Student: The antibody Fv here covers a mostly loop-built surface of a lactococcin 972 family bacteriocin from Olsenella profusa.

The target sequence is: MTPVSAFAATPSTDQTTVQEHGTVVDLVVPGRHVQYPSEGGTWEYGFWNAMFRSYYTVGRCHGSTAIANGRTMRSIDTAAGRRSIAEIHGLNGPMTSAQYYYRVC

The starting design is: VH: QVQLVQSGAEVKKPGSSVKVSCKASGYTSTEVTDNWVRQAPGQGLEWMGWIVDFVNLIYYNPKFKGRVTITADKSTSTAYMELSSLRSEDTAVYYCARNIQGDKLVYWGQGTTVTVSS VL: DIVMTQSPDSLAVSLGERATINCRSSQSVLLDGSNNALEWYQQKPGQPPKLLIYKGSNRASGVPDRFSGSGSGTDFTLTISSLQAEDVAVYYCFHGYNALLTFGGGTKVEIK

In silico complex, binder last:
């Protein structure tokens, strides 16, 4: 019997038709990364200023998620033009892994 | 006290352009969204477009596409809206409305009256 | 595009009485839970608009308790529980769900 991962329980935030798009970083290096999703807007993610961050800004309903240190922070669904914010306060470990996601509604 | 101060009233001829400025007074912030909204005499509010200056995301209301240009100068906390090929129906009060990221308030400029007449 | 339809276009209300303003969106503006991408603005003659309600039901800082927003999805109401003289204004709903952002047509509130 394989135990259910805590990560499997968190997909309840992926309910219905909302698709999460993102990346897994197995060895976190400090720095802000920027991508321009095909859904539009600007996705910023990474570790800086003591936080794992996933920020998304686009002209439609949207959100973002950060997963690090056994915690999940899912932003609220966010109005057009406002930055969605998902932040996890970072620990000092250089071997920390993280996952970062963005979504549209 | 935070205020947005817009440039002064303008009288313009059809076919010309107008550029309205909107500058913050009483604070400096680097992460803002500037909306431009106009109101013709006796009419309602009409959204013209925005600039999200911290990611340089710009959207124009298709009604004005090709005639409106929205820009921002982050170093002076100033946003600009330029409307070209002016027509008499562009006579209105033009407002900037600014949201500062992380703030629940929306700050409005005092409005700039633009009159287009031959 | 999301069309915002307000009703009535105008209303006259006696001082101290309730004023009710309706706003309907052509599509849902529900974000998450009870949060809607829906704002209410007050505009007095010769002044810029002022934010009253954000996210459908949250009063902005400094807005009196007599103002309340309710509704969700496509149907929204602004209520002034006890009209004061300073509440004479035009009231607008506005959605921030997606660009194109749009205002309702406005509702003029007068003292009867």
């Amino acid at each position: 019997m394989t135990p259910v991962s805590a990560f499997a329980a968190t997909p309840s935030t992926d309910q219905t038709t909302v698709q999460e798009h993102g990346t897994v970083v197995d060895l976190v290096v400090p720095g802000r990364h920027v991508q321009y999703p095909s859904e539009g807007g600007t996705w910023e993610y990474g570790f800086w200023n003591a936080m794992f961050r996933s920020y998304y800004t686009v002209g439609r309903c949207h959100g973002s998620t950060a997963i690090a240190n056994g915690r999940t922070m899912r932003s609220i669904d966010t109005a057009a033009g406002r930055r969605s914010i998902a932040e996890i306060h970072g620990l000092n470990g250089p071997m920390t892994s993280a996952q970062y996601y963005y979504r549209v509604c | 006290q935070v205020q947005l101060v817009q440039s002064g009233a303008e009288v313009k001829k059809p076919g010309s352009s107008v550029k309205v400025s909107c500058k913050a007074s009483g604070y400096t912030s680097t992460e803002v969204t500037d909306n431009w909204v106009r109101q013709a005499p006796g009419q309602g509010l009409e959204w013209m477009g925005w600039i999200v200056d911290f990611v340089n995301l710009i959207y124009y209301n298709p009604k004005f596409k090709g005639r409106v240009t929205i820009t921002a100068d982050k170093s002076t906390s100033t946003a600009y809206m330029e409307l070209s090929s002016l027509r008499s129906e562009d006579t209105a009060v033009y407002y900037c409305a600014r949201n500062i990221q992380g703030d629940k308030l929306v700050y409005w400029g005092q409005g700039t009256t633009v009159t287009v007449s031959s | 595009d999301i069309v915002m339809t307000q009703s009535p276009d105008s209303l006259a209300v006696s001082l101290g009485e309730r004023a009710t303003i309706n706003c309907r969106s052509s599509q849902s503006v529900l974000l998450d839970g009870s949060n809607n991408a829906l704002e209410w603005y007050q505009q007095k003659p010769g002044q810029p608009p002022k934010l009253l309600i954000y996210k459908g039901s949250n009063r902005a800082s400094g807005v009196p308790d007599r103002f309340s927003g309710s509704g969700s999805g496509t149907d929204f109401t602004l209520t002034i529980s006890s009209l004061q003289a300073e509440d004479v204004a035009v009231y607008y709903c506005f959605h921030g769900y997606n660009a194109l952002l749009t205002f309702g047509g406005g509702t003029k509130v007068e003292i009867k």

What does that surface offer?

Tutor: Mainly two stretches, T57 to C61 and I76 to R83, which mix small residues with three arginines. Target residues carry no prefix, while H: and L: mark the binder's heavy and light chains, each numbered sequentially. Every structure and binding outcome we discuss is a computational prediction rather than a measurement.

Student: The first step combines H:E31→D and L:Y97→E. What happens?

Tutor: The pair is predicted to be severely damaging. In the starting design, H:E31 forms a salt bridge with R83, while L:Y97 lies against C61 and shares a backbone hydrogen bond with it. The variant cannot be placed reliably on the target, so neither change can be singled out. The starting design remains the current lead.

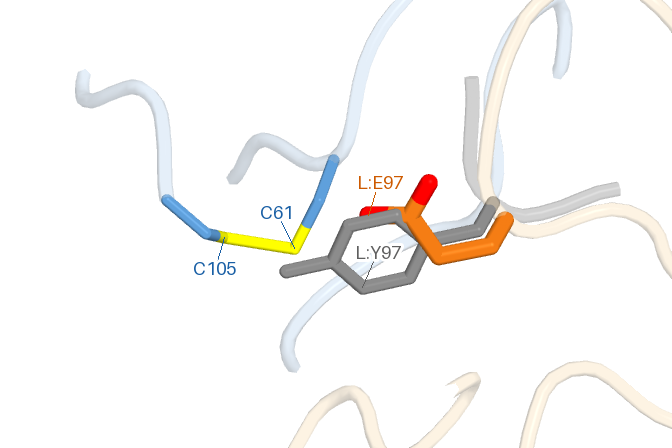
L:Y97→E is shown near C61 and C105, with the old side chain gray, the new one orange and target residues blue. Here and below, any dashes link polar atoms that lie close in one sampled model; only those that persist from model to model count as bonds in the text.

Student: What about H:D103→S with L:L100→P?

Tutor: This is expected to help, and both changes enter the current lead. In CDR-H3, H:D103 only grazes R82, whereas the serine hydrogen-bonds to it through the backbone. That bond may explain the gain, though L:P100 could contribute indirectly; like the leucine, it has no lasting target contact.

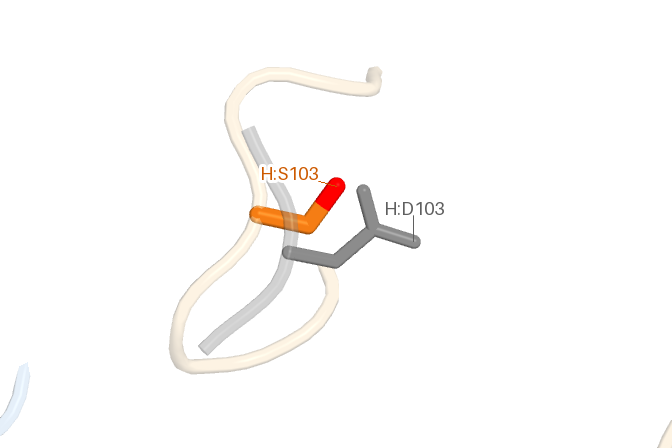
H:D103→S is shown with no target residue close enough to draw.

Student: And H:V52→L with L:N98→E?

Tutor: They are predicted to be neutral and are not kept. The leucine reaches G81 more fully, while the glutamate stays against R60 but loses the asparagine's hydrogen bond to the C61 backbone. Elsewhere, hydrogen bonds appear as some packing disappears, so gains and losses may cancel.

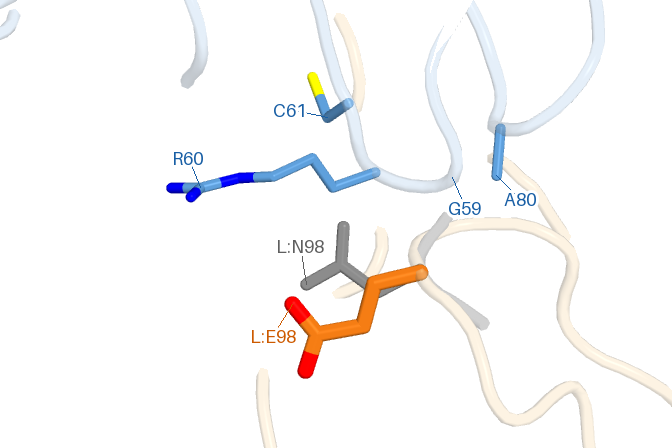
L:N98→E is shown with G59, R60, C61 and A80.

Student: How does L:N98→Q fare alone?

Tutor: It is predicted to be tolerated, leaving the current lead in place. Glutamine also rests against R60 without bonding to C61, which suggests that this bond is dispensable.

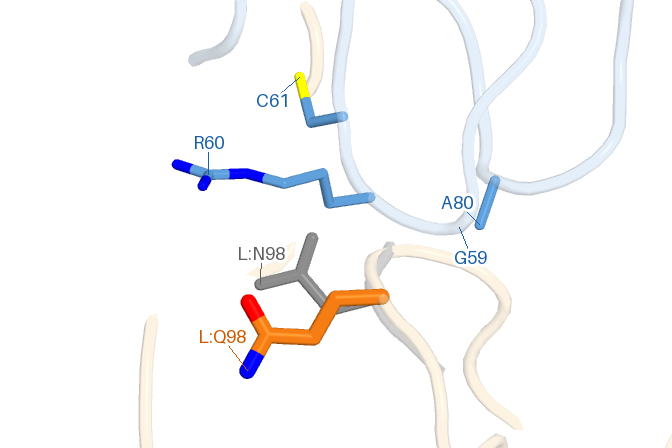
G59, R60, C61 and A80 appear around L:N98→Q.

Student: What comes of H:G102→W and L:L31→S?

Tutor: Together they are expected to hurt badly, and no trustworthy bound arrangement emerges. In the current lead, L:L31 of CDR-L1 nestles against C61, D77, T78 and A79, and H:G102 brushes R82. Serine may be too small and polar for that patch, or tryptophan may crowd CDR-H3.

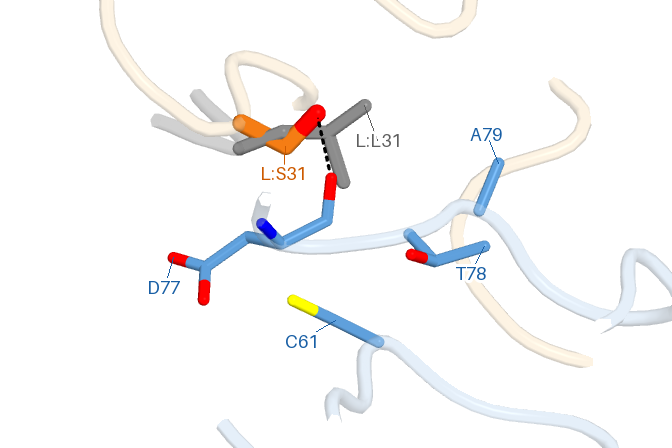
L:L31→S is shown beside C61, D77, T78 and A79.

Student: How about H:L57→H with L:N98→H?

Tutor: That combination is predicted to be deleterious. H:L57 in CDR-H2 sits against T57 and V58, whereas histidine only skims G41, V58 and G59. L:H98 keeps the R60 contact but not the C61 bond. H:F54 also loses T57, although H:I100 gains a backbone bond to R82.

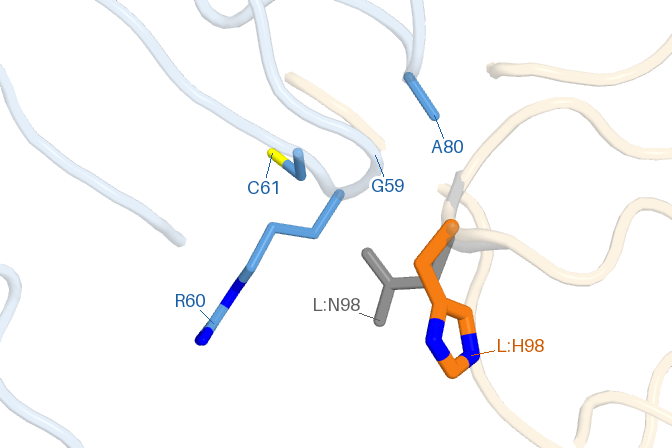
L:N98→H is drawn with G59, R60, C61 and A80.

Student: And H:L57→H by itself?

Tutor: It too is expected to hurt, so the light-chain change is not needed for a loss. The same leucine packing disappears, and H:F54 again leaves T57. A flat, polar ring probably fits here less well than a branched aliphatic side chain.

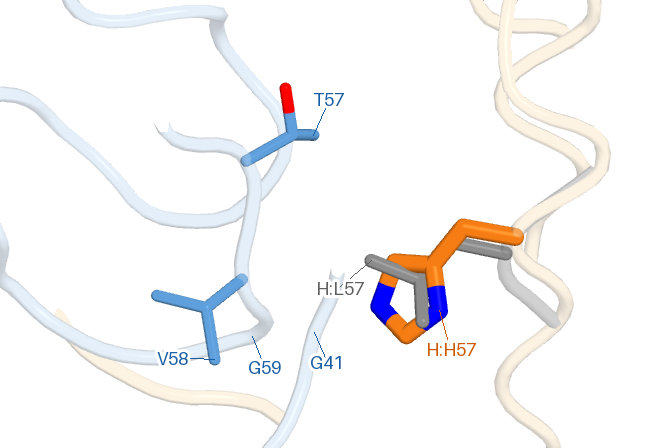
H:L57→H is shown near G41, T57, V58 and G59.

Student: What do H:Y59→D and H:K104→D do?

Tutor: They are predicted to be advantageous, and both join the current lead. Neither old residue contacts the target consistently. H:D59 now lightly touches G59 and H:D104 brushes R82, while H:W50 loses its G59 contact. Those contacts explain little, but added negative charge plausibly suits this arginine-rich surface.

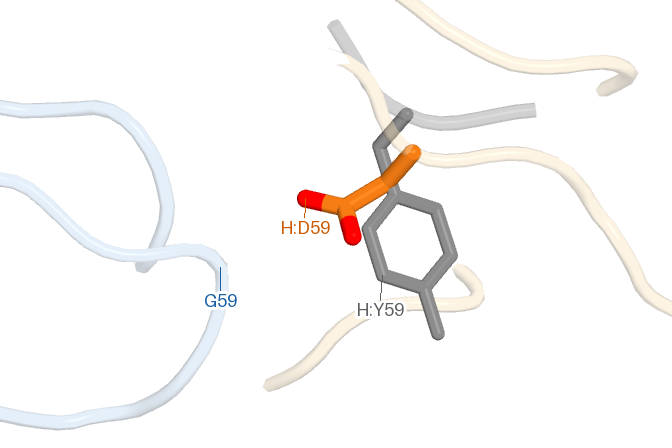
H:Y59→D is shown beside the target's G59.

Student: What about H:T33→I?

Tutor: This change is predicted to be beneficial and is carried forward. In the preceding lead, the CDR-H1 threonine hardly reaches G81; isoleucine instead leans on R82. Arginine has a hydrocarbon stem beneath its charged tip, which may welcome the larger nonpolar neighbor.

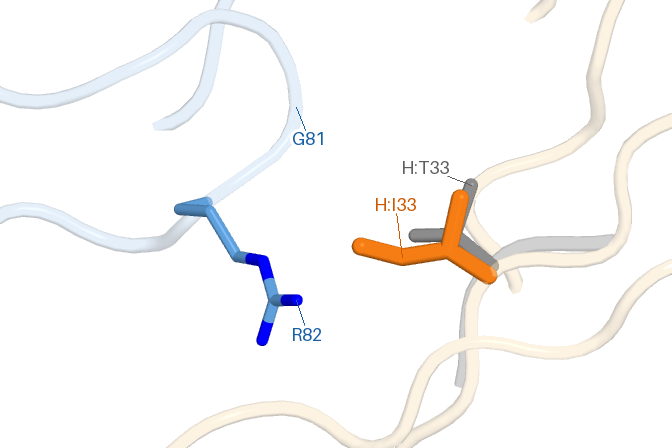
H:T33→I is drawn with G81 and R82.

Student: How does H:I100→Y with H:G102→Q compare?

Tutor: Little difference is expected, so the current lead stands. H:Y100 preserves the backbone bond to R82, which needs no particular side chain, and H:Q102 remains as marginal as the glycine. H:Q101 gains contacts with R82 without evident benefit.

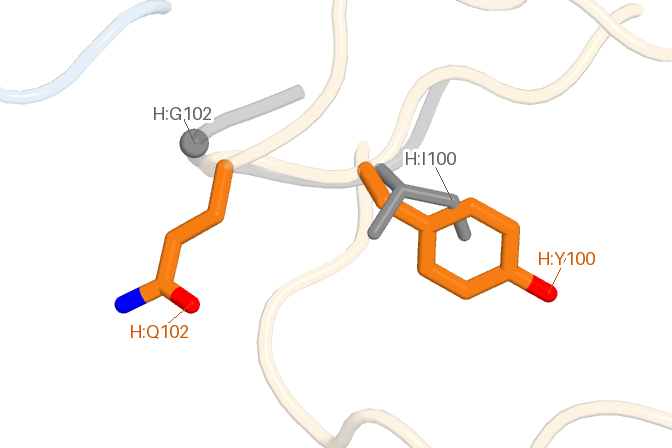
H:I100→Y and H:G102→Q are shown with no target residue within drawing distance.

Student: And H:F54→Y with L:D32→S?

Tutor: The pair is predicted to be tolerated, but is not adopted. Tyrosine retains the ring's contact with R83 while giving up T57, and serine barely reaches I76, where the aspartate rests. Those lost contacts appear to matter little here.

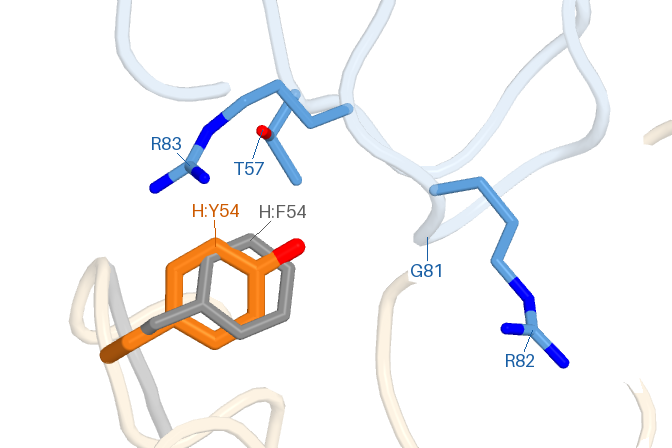
H:F54→Y is shown with T57, G81, R82 and R83.

Student: What follows from H:E31→W and H:F54→S?

Tutor: This step is predicted to be damaging. Tryptophan replaces the salt bridge to R83 with packing, and serine loses the phenylalanine's hold on T57 and R83. H:Q101 shifts its packing from R83 to R82. A looser grip on R83 is a likely cause, though the two changes cannot be separated.

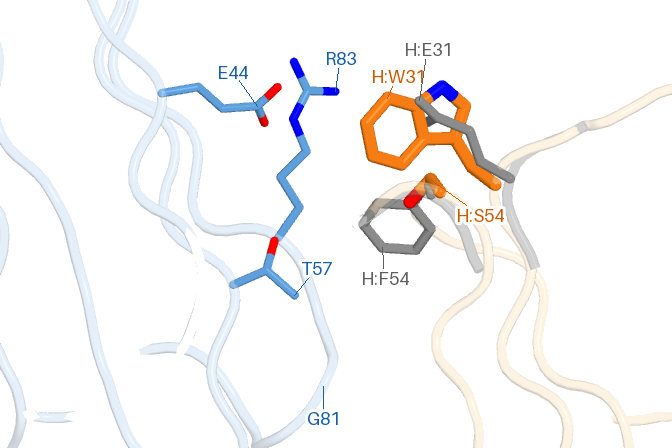
H:F54→S and H:E31→W appear with E44, T57, G81 and R83.

Student: What about H:W50→V with H:V55→D?

Tutor: These changes are expected to hurt. H:W50 covers A80 and G81, and H:V55 lies against T42 and T57; neither replacement maintains a contact. H:F54 loses its packing as well. New hydrogen bonds from H:N56 to T42 apparently cannot make up for the lost nonpolar surface.

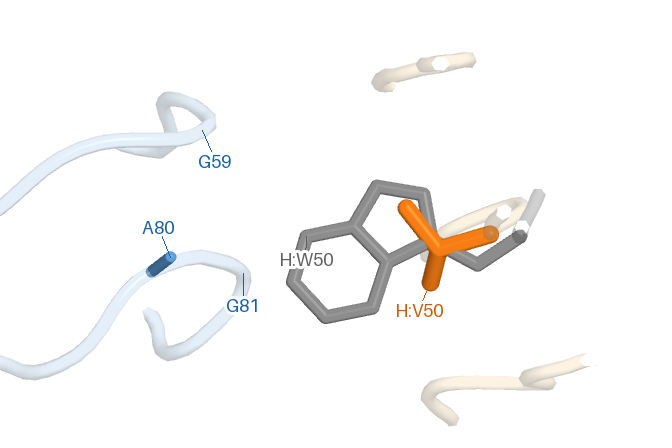
H:W50→V is shown near G59, A80 and G81.

Student: How do L:G96→P and L:Y97→N fare?

Tutor: The predicted effect is deleterious. Both CDR-L3 backbone bonds, to A80 and C61, survive, and L:N97 adds another to A80. However, the tyrosine's packing against C61 is gone. That loss may be responsible, or proline may strain the loop.

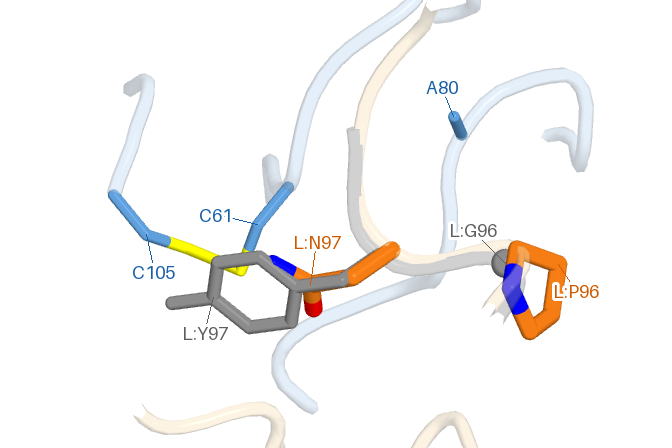
L:Y97→N and L:G96→P are drawn with C61, A80 and C105.

Student: And L:G96→K with L:N98→D?

Tutor: They are predicted to be neutral, and neither is kept. Lysine preserves the backbone bond to A80 but brings positive charge near R82. Aspartate retains the asparagine's contacts with R60 and C61, and its charge might offset that repulsion.

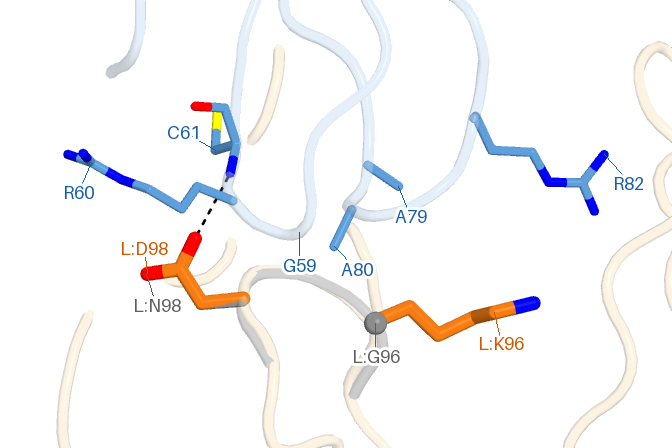
L:N98→D and L:G96→K are shown with G59, R60, C61, A79, A80 and R82.

Student: Which design ranks highest overall?

Tutor: The one carrying H:T33→I, H:Y59→D, H:D103→S, H:K104→D and L:L100→P. It is predicted to be far better than the start, with a confidently modelled interface.

Its sequence is: VH: QVQLVQSGAEVKKPGSSVKVSCKASGYTSTEVIDNWVRQAPGQGLEWMGWIVDFVNLIDYNPKFKGRVTITADKSTSTAYMELSSLRSEDTAVYYCARNIQGSDLVYWGQGTTVTVSS VL: DIVMTQSPDSLAVSLGERATINCRSSQSVLLDGSNNALEWYQQKPGQPPKLLIYKGSNRASGVPDRFSGSGSGTDFTLTISSLQAEDVAVYYCFHGYNAPLTFGGGTKVEIK

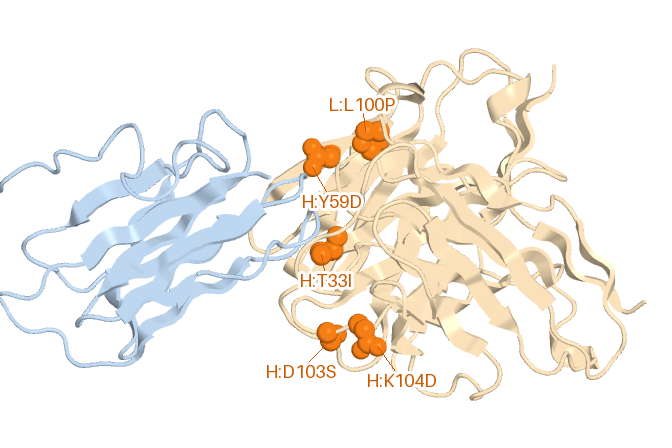
The whole final complex shows the target in pale blue and the binder in pale orange, with side chains that differ from the start as orange spheres.

Student: So what does this target want from a binder?

Tutor: The predictions favor surrounding R82 and R83 with packing and polar partners: nonpolar H:I33 and CDR-H3 backbone bonds for R82, and acidic H:E31 and an aromatic ring at H:54 for R83. Acidic residues at H:59 and H:104 are favored as a pair, as are H:S103 and L:P100, so negative charge is not needed everywhere.

They also favor hydrophobic cover for the smaller target residues, from H:W50, H:V55, H:L57, L:L31 and L:Y97, alongside CDR-L3 backbone bonds to G59, C61 and A80. L:98 is more forgiving. Avoid histidine at H:57, and be wary of shrinking the other packing residues or making them polar. The evidence is clearest for H:I33 and H:L57, since the other preferences rest on paired changes.